Designing a minibinder for a MEDS domain-containing protein

The binder covers a mostly helical surface on a MEDS domain-containing protein from Steroidobacteraceae, where acidic side chains and glutamines lie among hydrophobic patches. The starting design has 71 residues and meets this surface mainly with its second and third helices.

Target sequence, possibly one domain of the protein: MSNSAHIVHFFRSDEEYVRAAGYFLREGLEAHETCVAVATAEHHRQLDRYLRESGLDPDLLSAEYRYVPLQAEQMLPTFFDAQAGIDQDRFHRQFNQLVIQAASRGQPVRLFGEMVSLLAEQGRPALAIQLEELWNELSRQHSFSLFCAYKVSPFTENPRYRKLLHSIHSHVVCEGA

Starting binder: DIIKILRSLLNELKKIVEDKDYDNKKIISIHKKLMPYLSKAIKKLGTSNKEIRKIAKEVREVRVLIILNAN

Here is the predicted structure of the unmutated complex.
Amino acid sequence: MSNSAHIVHFFRSDEEYVRAAGYFLREGLEAHETCVAVATAEHHRQLDRYLRESGLDPDLLSAEYRYVPLQAEQMLPTFFDAQAGIDQDRFHRQFNQLVIQAASRGQPVRLFGEMVSLLAEQGRPALAIQLEELWNELSRQHSFSLFCAYKVSPFTENPRYRKLLHSIHSHVVCEGA
Amino acid sequence: DIIKILRSLLNELKKIVEDKDYDNKKIISIHKKLMPYLSKAIKKLGTSNKEIRKIAKEVREVRVLIILNAN
């Protein structure tokens, strides 16, 4: 009986990014879930602003372990190397620990991530797909909601990759109406 | 003194990194003690208290280190 969601969103601008990711995180925080955000430093600044404008204090929420902001630029190289690719064992050890710790509050866990977008933007779409499959494997072992964001690019607009991304995800959030 | 207790728990968390002893049970035990003391300190001393914000920053940094080195 699986009820884990794996959402994918394609954004064209930071404004679209913040609106979708910010809403996902805010919804979880207001529901008292533990929310993990693996985002670039710049996007963290924008998400922090969004949360504050919504009446949430991300610094205090983080101190209470309700909000877990992690920098994608720091996280990605812990299991990814440009020459060797993705180290699946390191991914599993690291993210199993993250989810176990996030779940320690006894509340549902939400995870937002954009590391897949960084891989695609580096010209590594096959590795982005591999990472998505690792996320799905993790979500079968742990109960959490997952939201992955991709910046729109030739990769995300390629019909072959778009179809593959749709097959990997349980929900697809498209841009416009 | 609630700040003293918080700093003691923070130091226990820092020692996990120092010793490279990333035992999930130990880490979770420290978190479970730290979180309610931090919430109580925020409620008692306010959201703008300088010591609370410094402790919160250090807790976040140590948690990041634990996650980054957990392989």

All structures, and all verdicts on whether a change helps, harms or spares binding, are computed rather than measured. Each trial alters the current lead, the best binder so far.

1. Is binding impaired by L34F? Not at all; it is predicted to be greatly enhanced. On helix 2, leucine has no steady target contact, while phenylalanine just grazes target A63. So light a touch hardly explains the gain, though the ring may help seat the helices. L34F is carried forward.

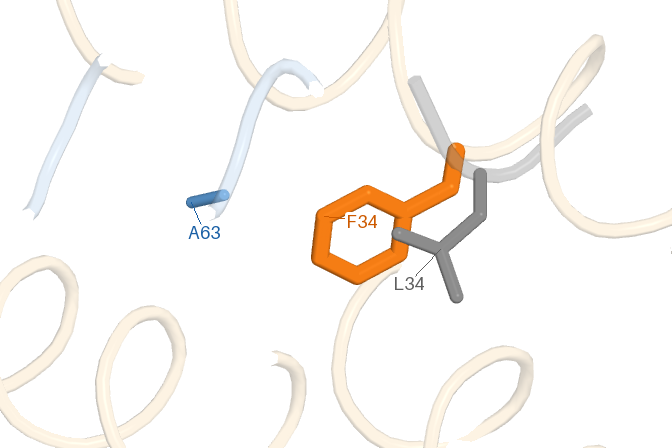
L34F beside target A63, with the old side chain gray, the new one orange and target residues blue. The close-ups each come from a single predicted structure, whose polar contacts are dashed; the discussion ignores those that don't recur across predictions.

2. If H31R were the only difference from the current lead, would binding remain the same? No, it is predicted to decrease sharply. This helix 2 arginine keeps histidine's contact with target Y65 and adds hydrogen bonds to target S104 and the Q101 backbone. Binder R63 also touches Y65, so the arginines may crowd or repel each other. The lead stands.

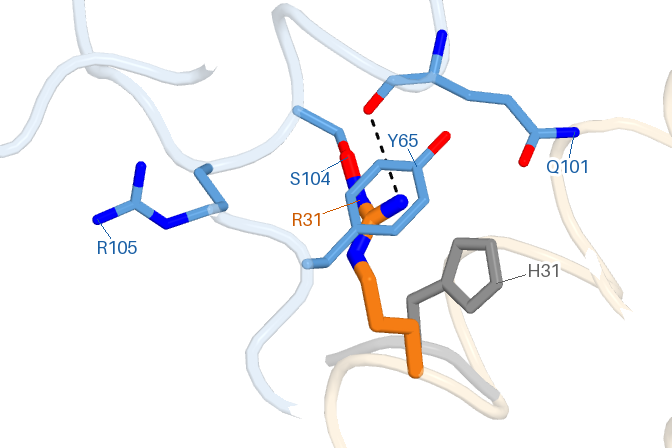
H31R with target Y65, Q101, S104 and R105.

3. Does R63N improve complementarity at the interface? Yes, modelled binding improves. On helix 3, asparagine stays against target Y65 but gives up arginine's hydrogen bonding to the target backbone at S62 and A63. Binder F34, A56 and K57 gain contact with target A63, L60 and D59 respectively, suggesting that the shorter side chain lets the helices settle. R63N is kept.

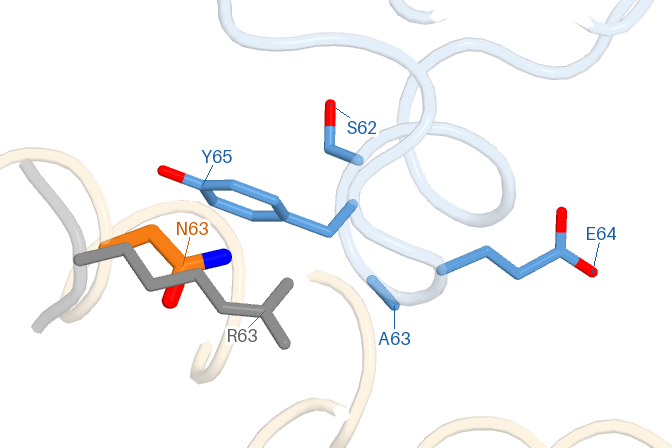
R63N with target S62, A63, E64 and Y65.

4. Is binding worse or better with A56S? Far worse, by prediction. Both side chains rest against target D59 and L60 from helix 3. Serine probably buries a hydroxyl with no hydrogen bond to repay its loss of water, and alanine stays.

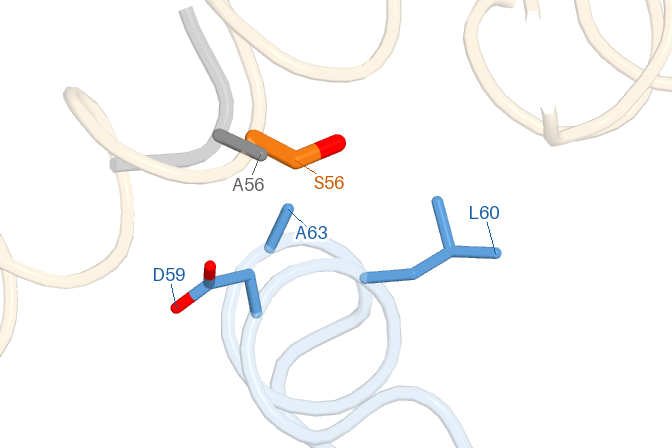
A56S with target D59, L60 and A63.

5. How is the thermodynamic favourability of binding affected by L68M? It is predicted to go down. At the end of helix 3, leucine lies against target Q74 and M75. Methionine gains a backbone hydrogen bond to target Q94 but loses M75, apparently a poor trade. Leucine remains.

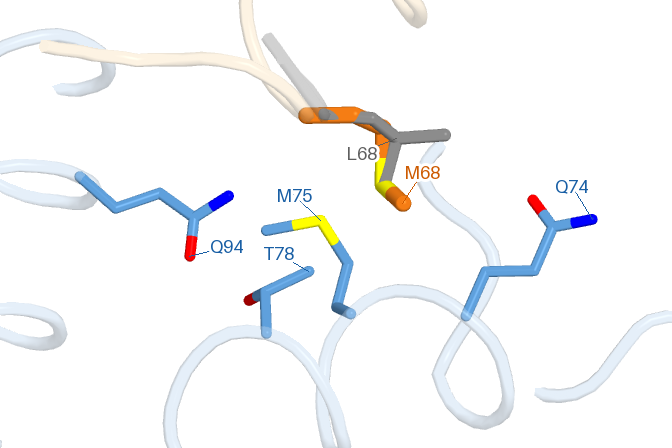
L68M with target Q74, M75, T78 and Q94.

6. Is binding impaired by L38K? Yes, severely in the model. The helix 2 leucine touches target A63 and E64, whereas lysine forms a salt bridge with E64 and leaves A63. The charge pair seems unable to replace the nonpolar contact, and the change is dropped.

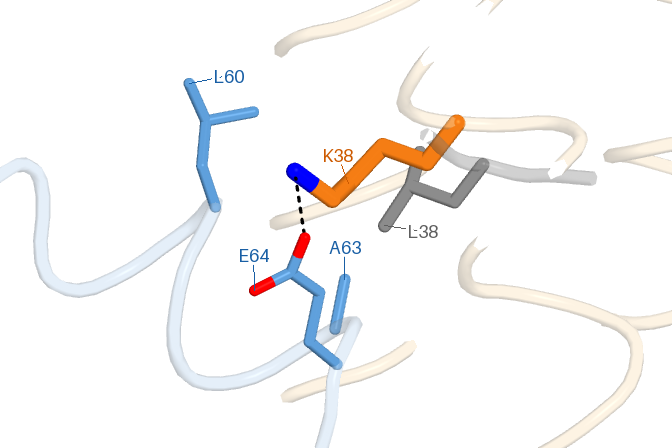
L38K with target L60, A63 and E64.

7. With L68W as the only difference, would binding remain the same? No, a large decrease is predicted. Tryptophan keeps target Q74 and reaches T78 but, like methionine, loses M75. Leucine stays, its shape apparently mattering more than hydrophobic bulk.

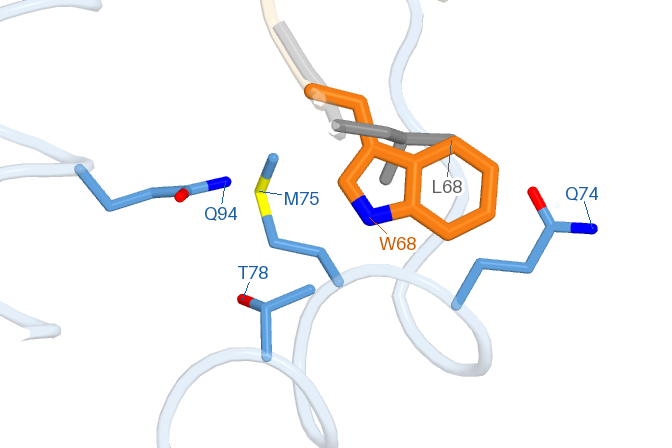
L68W with target Q74, M75, T78 and Q94.

8. Do N24I, M35K, L38E and A70K together improve complementarity? No, computed binding worsens. On helix 2, I24 loses asparagine's hydrogen bonds to target Q97 and Q101, K35 pairs with target E64 but nears the positive target R66, and E38 puts negative charge beside E64. In the binder's tail, K70 leans on target Q97. Repulsion may contribute, but no single change can be blamed, and none is kept.

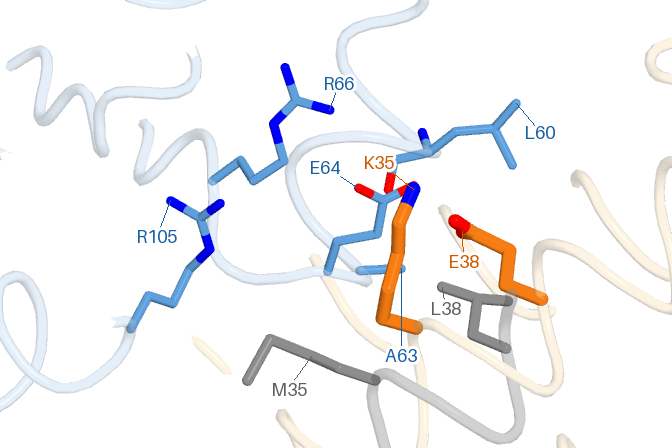
L38E and M35K with target L60, A63, E64, R66 and R105.

9. Is binding worse or better with N24Y? Neither; the prediction is about the same. Tyrosine lies against target Q97 and Q101 without asparagine's hydrogen bonds, suggesting that surface contact can stand in for them. The lead is unchanged.

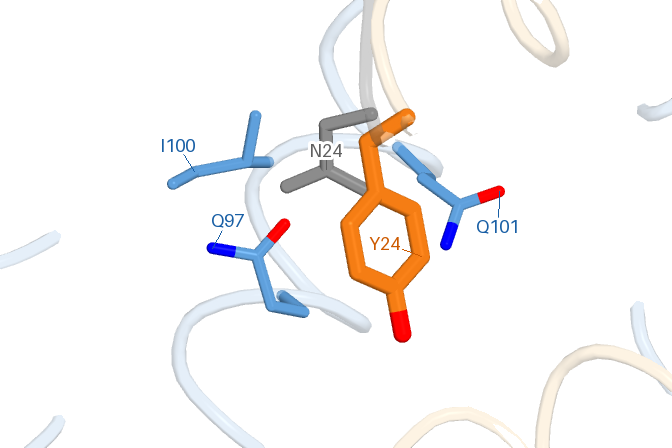
N24Y with target Q97, I100 and Q101.

10. How does K57R affect the favourability of binding? It is essentially unaffected in the model. Either helix 3 side chain forms a salt bridge with target D59, so the shared positive charge may be what counts. Lysine stays.

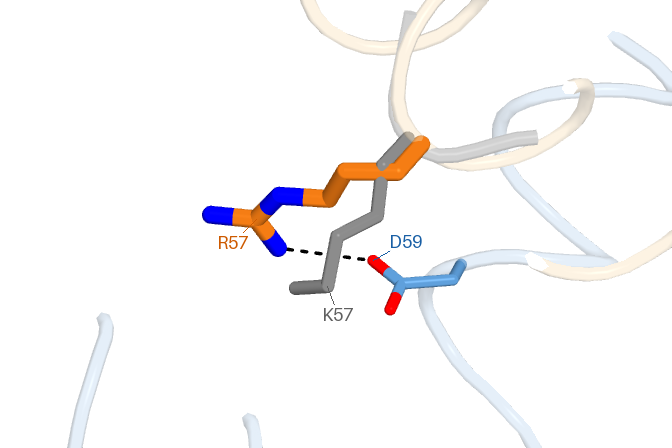
K57R with target D59.

11. Is binding impaired by R53Y? Yes, the predicted loss is large. From helix 3, arginine forms salt bridges with target D57 and D59. Tyrosine only brushes target A63, and the binder shifts position. The ring probably makes a poor partner for this acidic patch, and it is not kept.

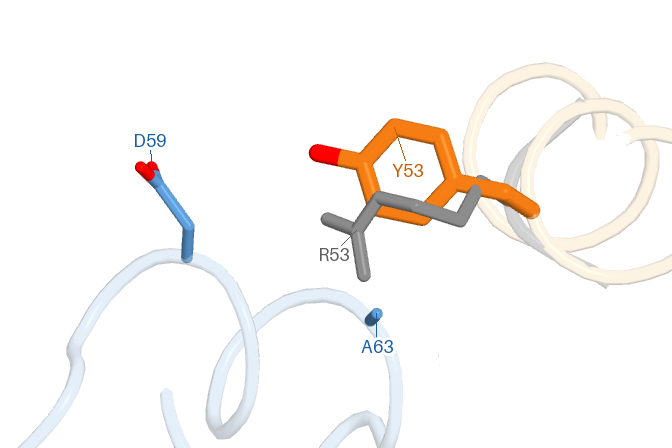
R53Y with target D59 and A63, the old binder laid onto the new pose.

12. If N24Y, T47M, R60Y and N63Q were the only differences, would binding remain the same? No, it is expected to fall steeply. On helix 3, Y60 retains target P69 but loses arginine's salt bridges to target D48 and D59. The binder's loop residue M47 touches target D57 as well as L60, while binder Y24 and Q63 stay against target Q97 and Y65 respectively. The lost bridges are a plausible cause, though their effect is not isolated. The set is dropped.

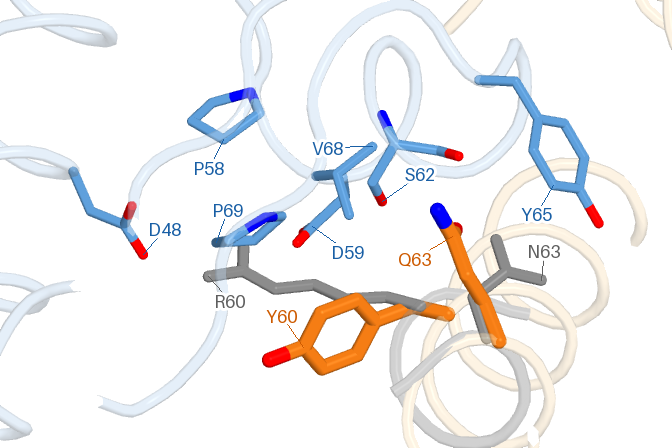
R60Y and N63Q with target residues including D48, D59, S62, Y65 and P69.

13. Does Y22N improve the fit to the target? No, predicted binding is about unchanged. Either residue in this binder loop only skims target Q97, so little seems to depend on it. Tyrosine remains.

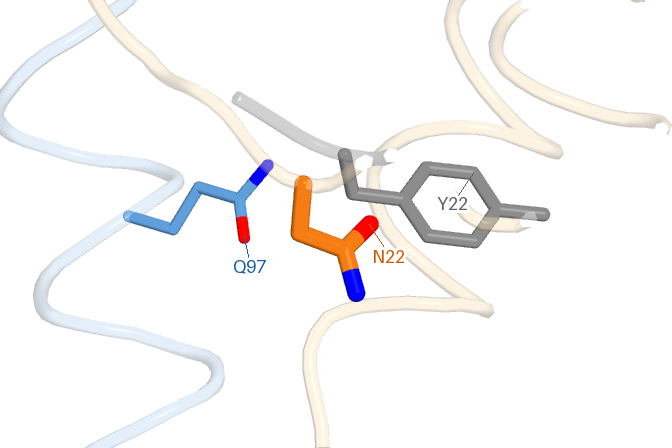
Y22N with target Q97.

14. Is binding worse or better with H31R on the current lead? Better, by prediction. Arginine keeps the contact with target Y65 and adds a hydrogen bond to target Q101. The only sequence difference from trial 2 is R63N, which may have relieved crowding or repulsion around Y65. A change's value can depend on its neighbours, and H31R now joins the lead.

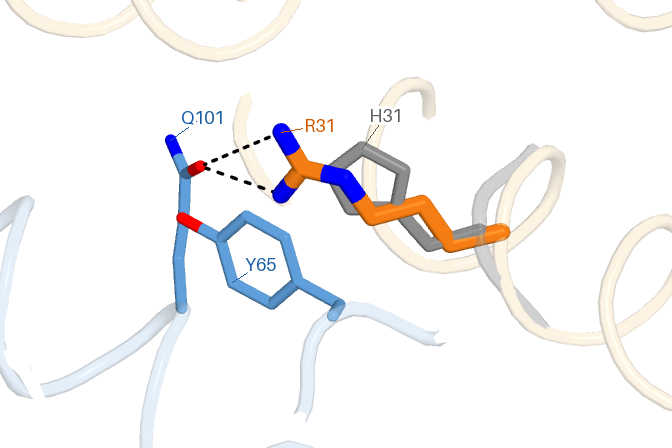
H31R with target Y65 and Q101.

15. How is the favourability of binding affected by T47K? It is computed to stay about level. Threonine and lysine both meet target L60 from the binder's loop, and the added charge finds no partner. Threonine stays.

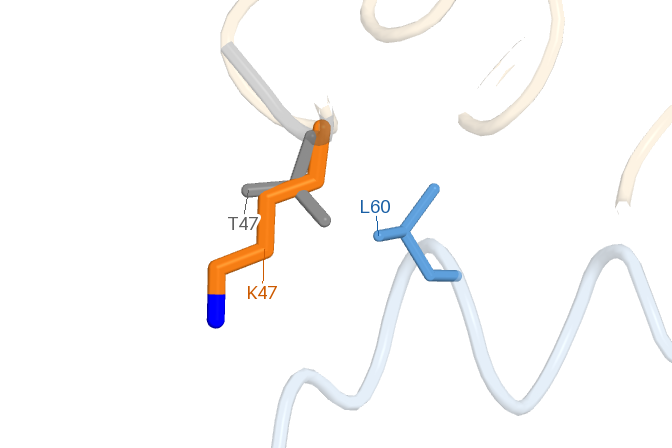
T47K with target L60.

16. Is binding impaired by S39I? No, it is predicted to be preserved. In the current lead, neither side chain at this helix 2 position makes lasting contact with the target. The change is not kept.

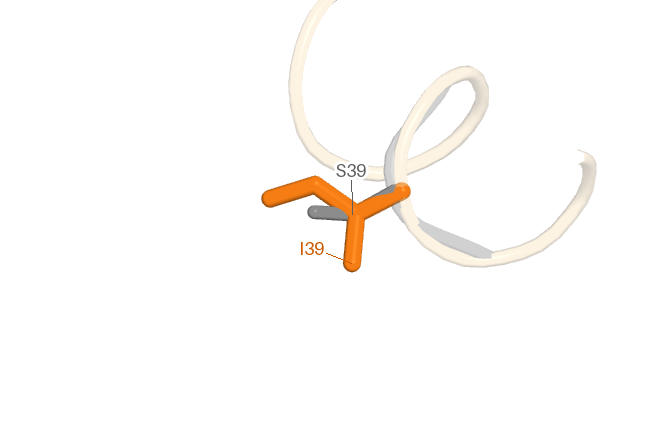
S39I, with no target residue close enough to draw.

17. If E61K were the only difference, would binding remain the same? Yes, roughly, in the model. Neither residue at this helix 3 position steadily touches the target, which probably explains why reversing the charge is tolerated. Glutamate remains.

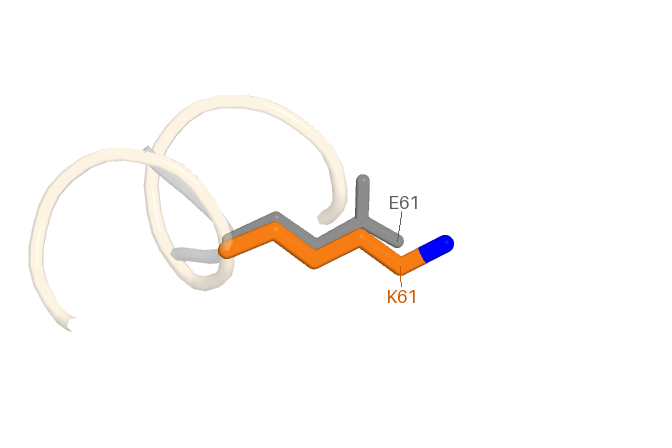
E61K, with no target residue near enough to show.

18. Do I2V, N24L, M35A and R53Q together improve complementarity? Yes, predicted binding improves. Binder L24 trades hydrogen bonds to target Q97 and Q101 for close contact with target I100 and Q101. Binder Q53 replaces arginine's salt bridges with a hydrogen bond to target D57, a link that tyrosine lacks. Binder A35 gives up methionine's contacts with target E64 and R105, while position 2, on helix 1, has no steady contact either way. All four are kept, and none can be credited alone.

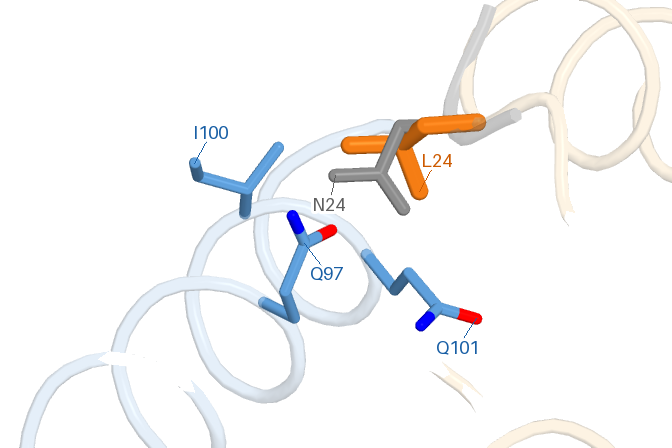
N24L with target Q97, I100 and Q101.

The best design overall carries I2V, N24L, H31R, L34F, M35A, R53Q and R63N. It is predicted to bind far better than the start, and its interface is modelled with confidence.

Final binder: DVIKILRSLLNELKKIVEDKDYDLKKIISIRKKFAPYLSKAIKKLGTSNKEIQKIAKEVREVNVLIILNAN

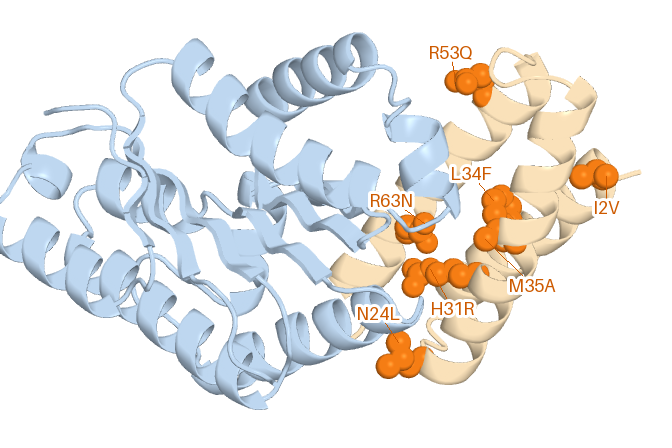
The final complex, with the target pale blue, the binder pale orange and side chains that differ from the start as orange spheres.

What does this target want from a binder? The predictions favour well-fitted nonpolar side chains: binder F34 and L38 at target A63, a small A56 against target D59 and L60, and L68 reaching target M75. Binder I42, V59 and I67 add further hydrophobic contact, though no trial varies them.

Facing the target's acidic D48, D57 and D59, the predictions favour positive or hydrogen-bonding binder residues: arginine at 60, lysine or arginine at 57, and arginine or, with its accompanying changes, glutamine at 53. Around target Y65 they favour binder R31 together with the short N63. Binder position 24 accepts polar or larger nonpolar side chains, and positions 22, 39, 47 and 61 tolerate the single changes tried.

They disfavour a binder with arginines at both 31 and 63, charge at 38, tyrosine at 53, serine at 56, or methionine or tryptophan at 68.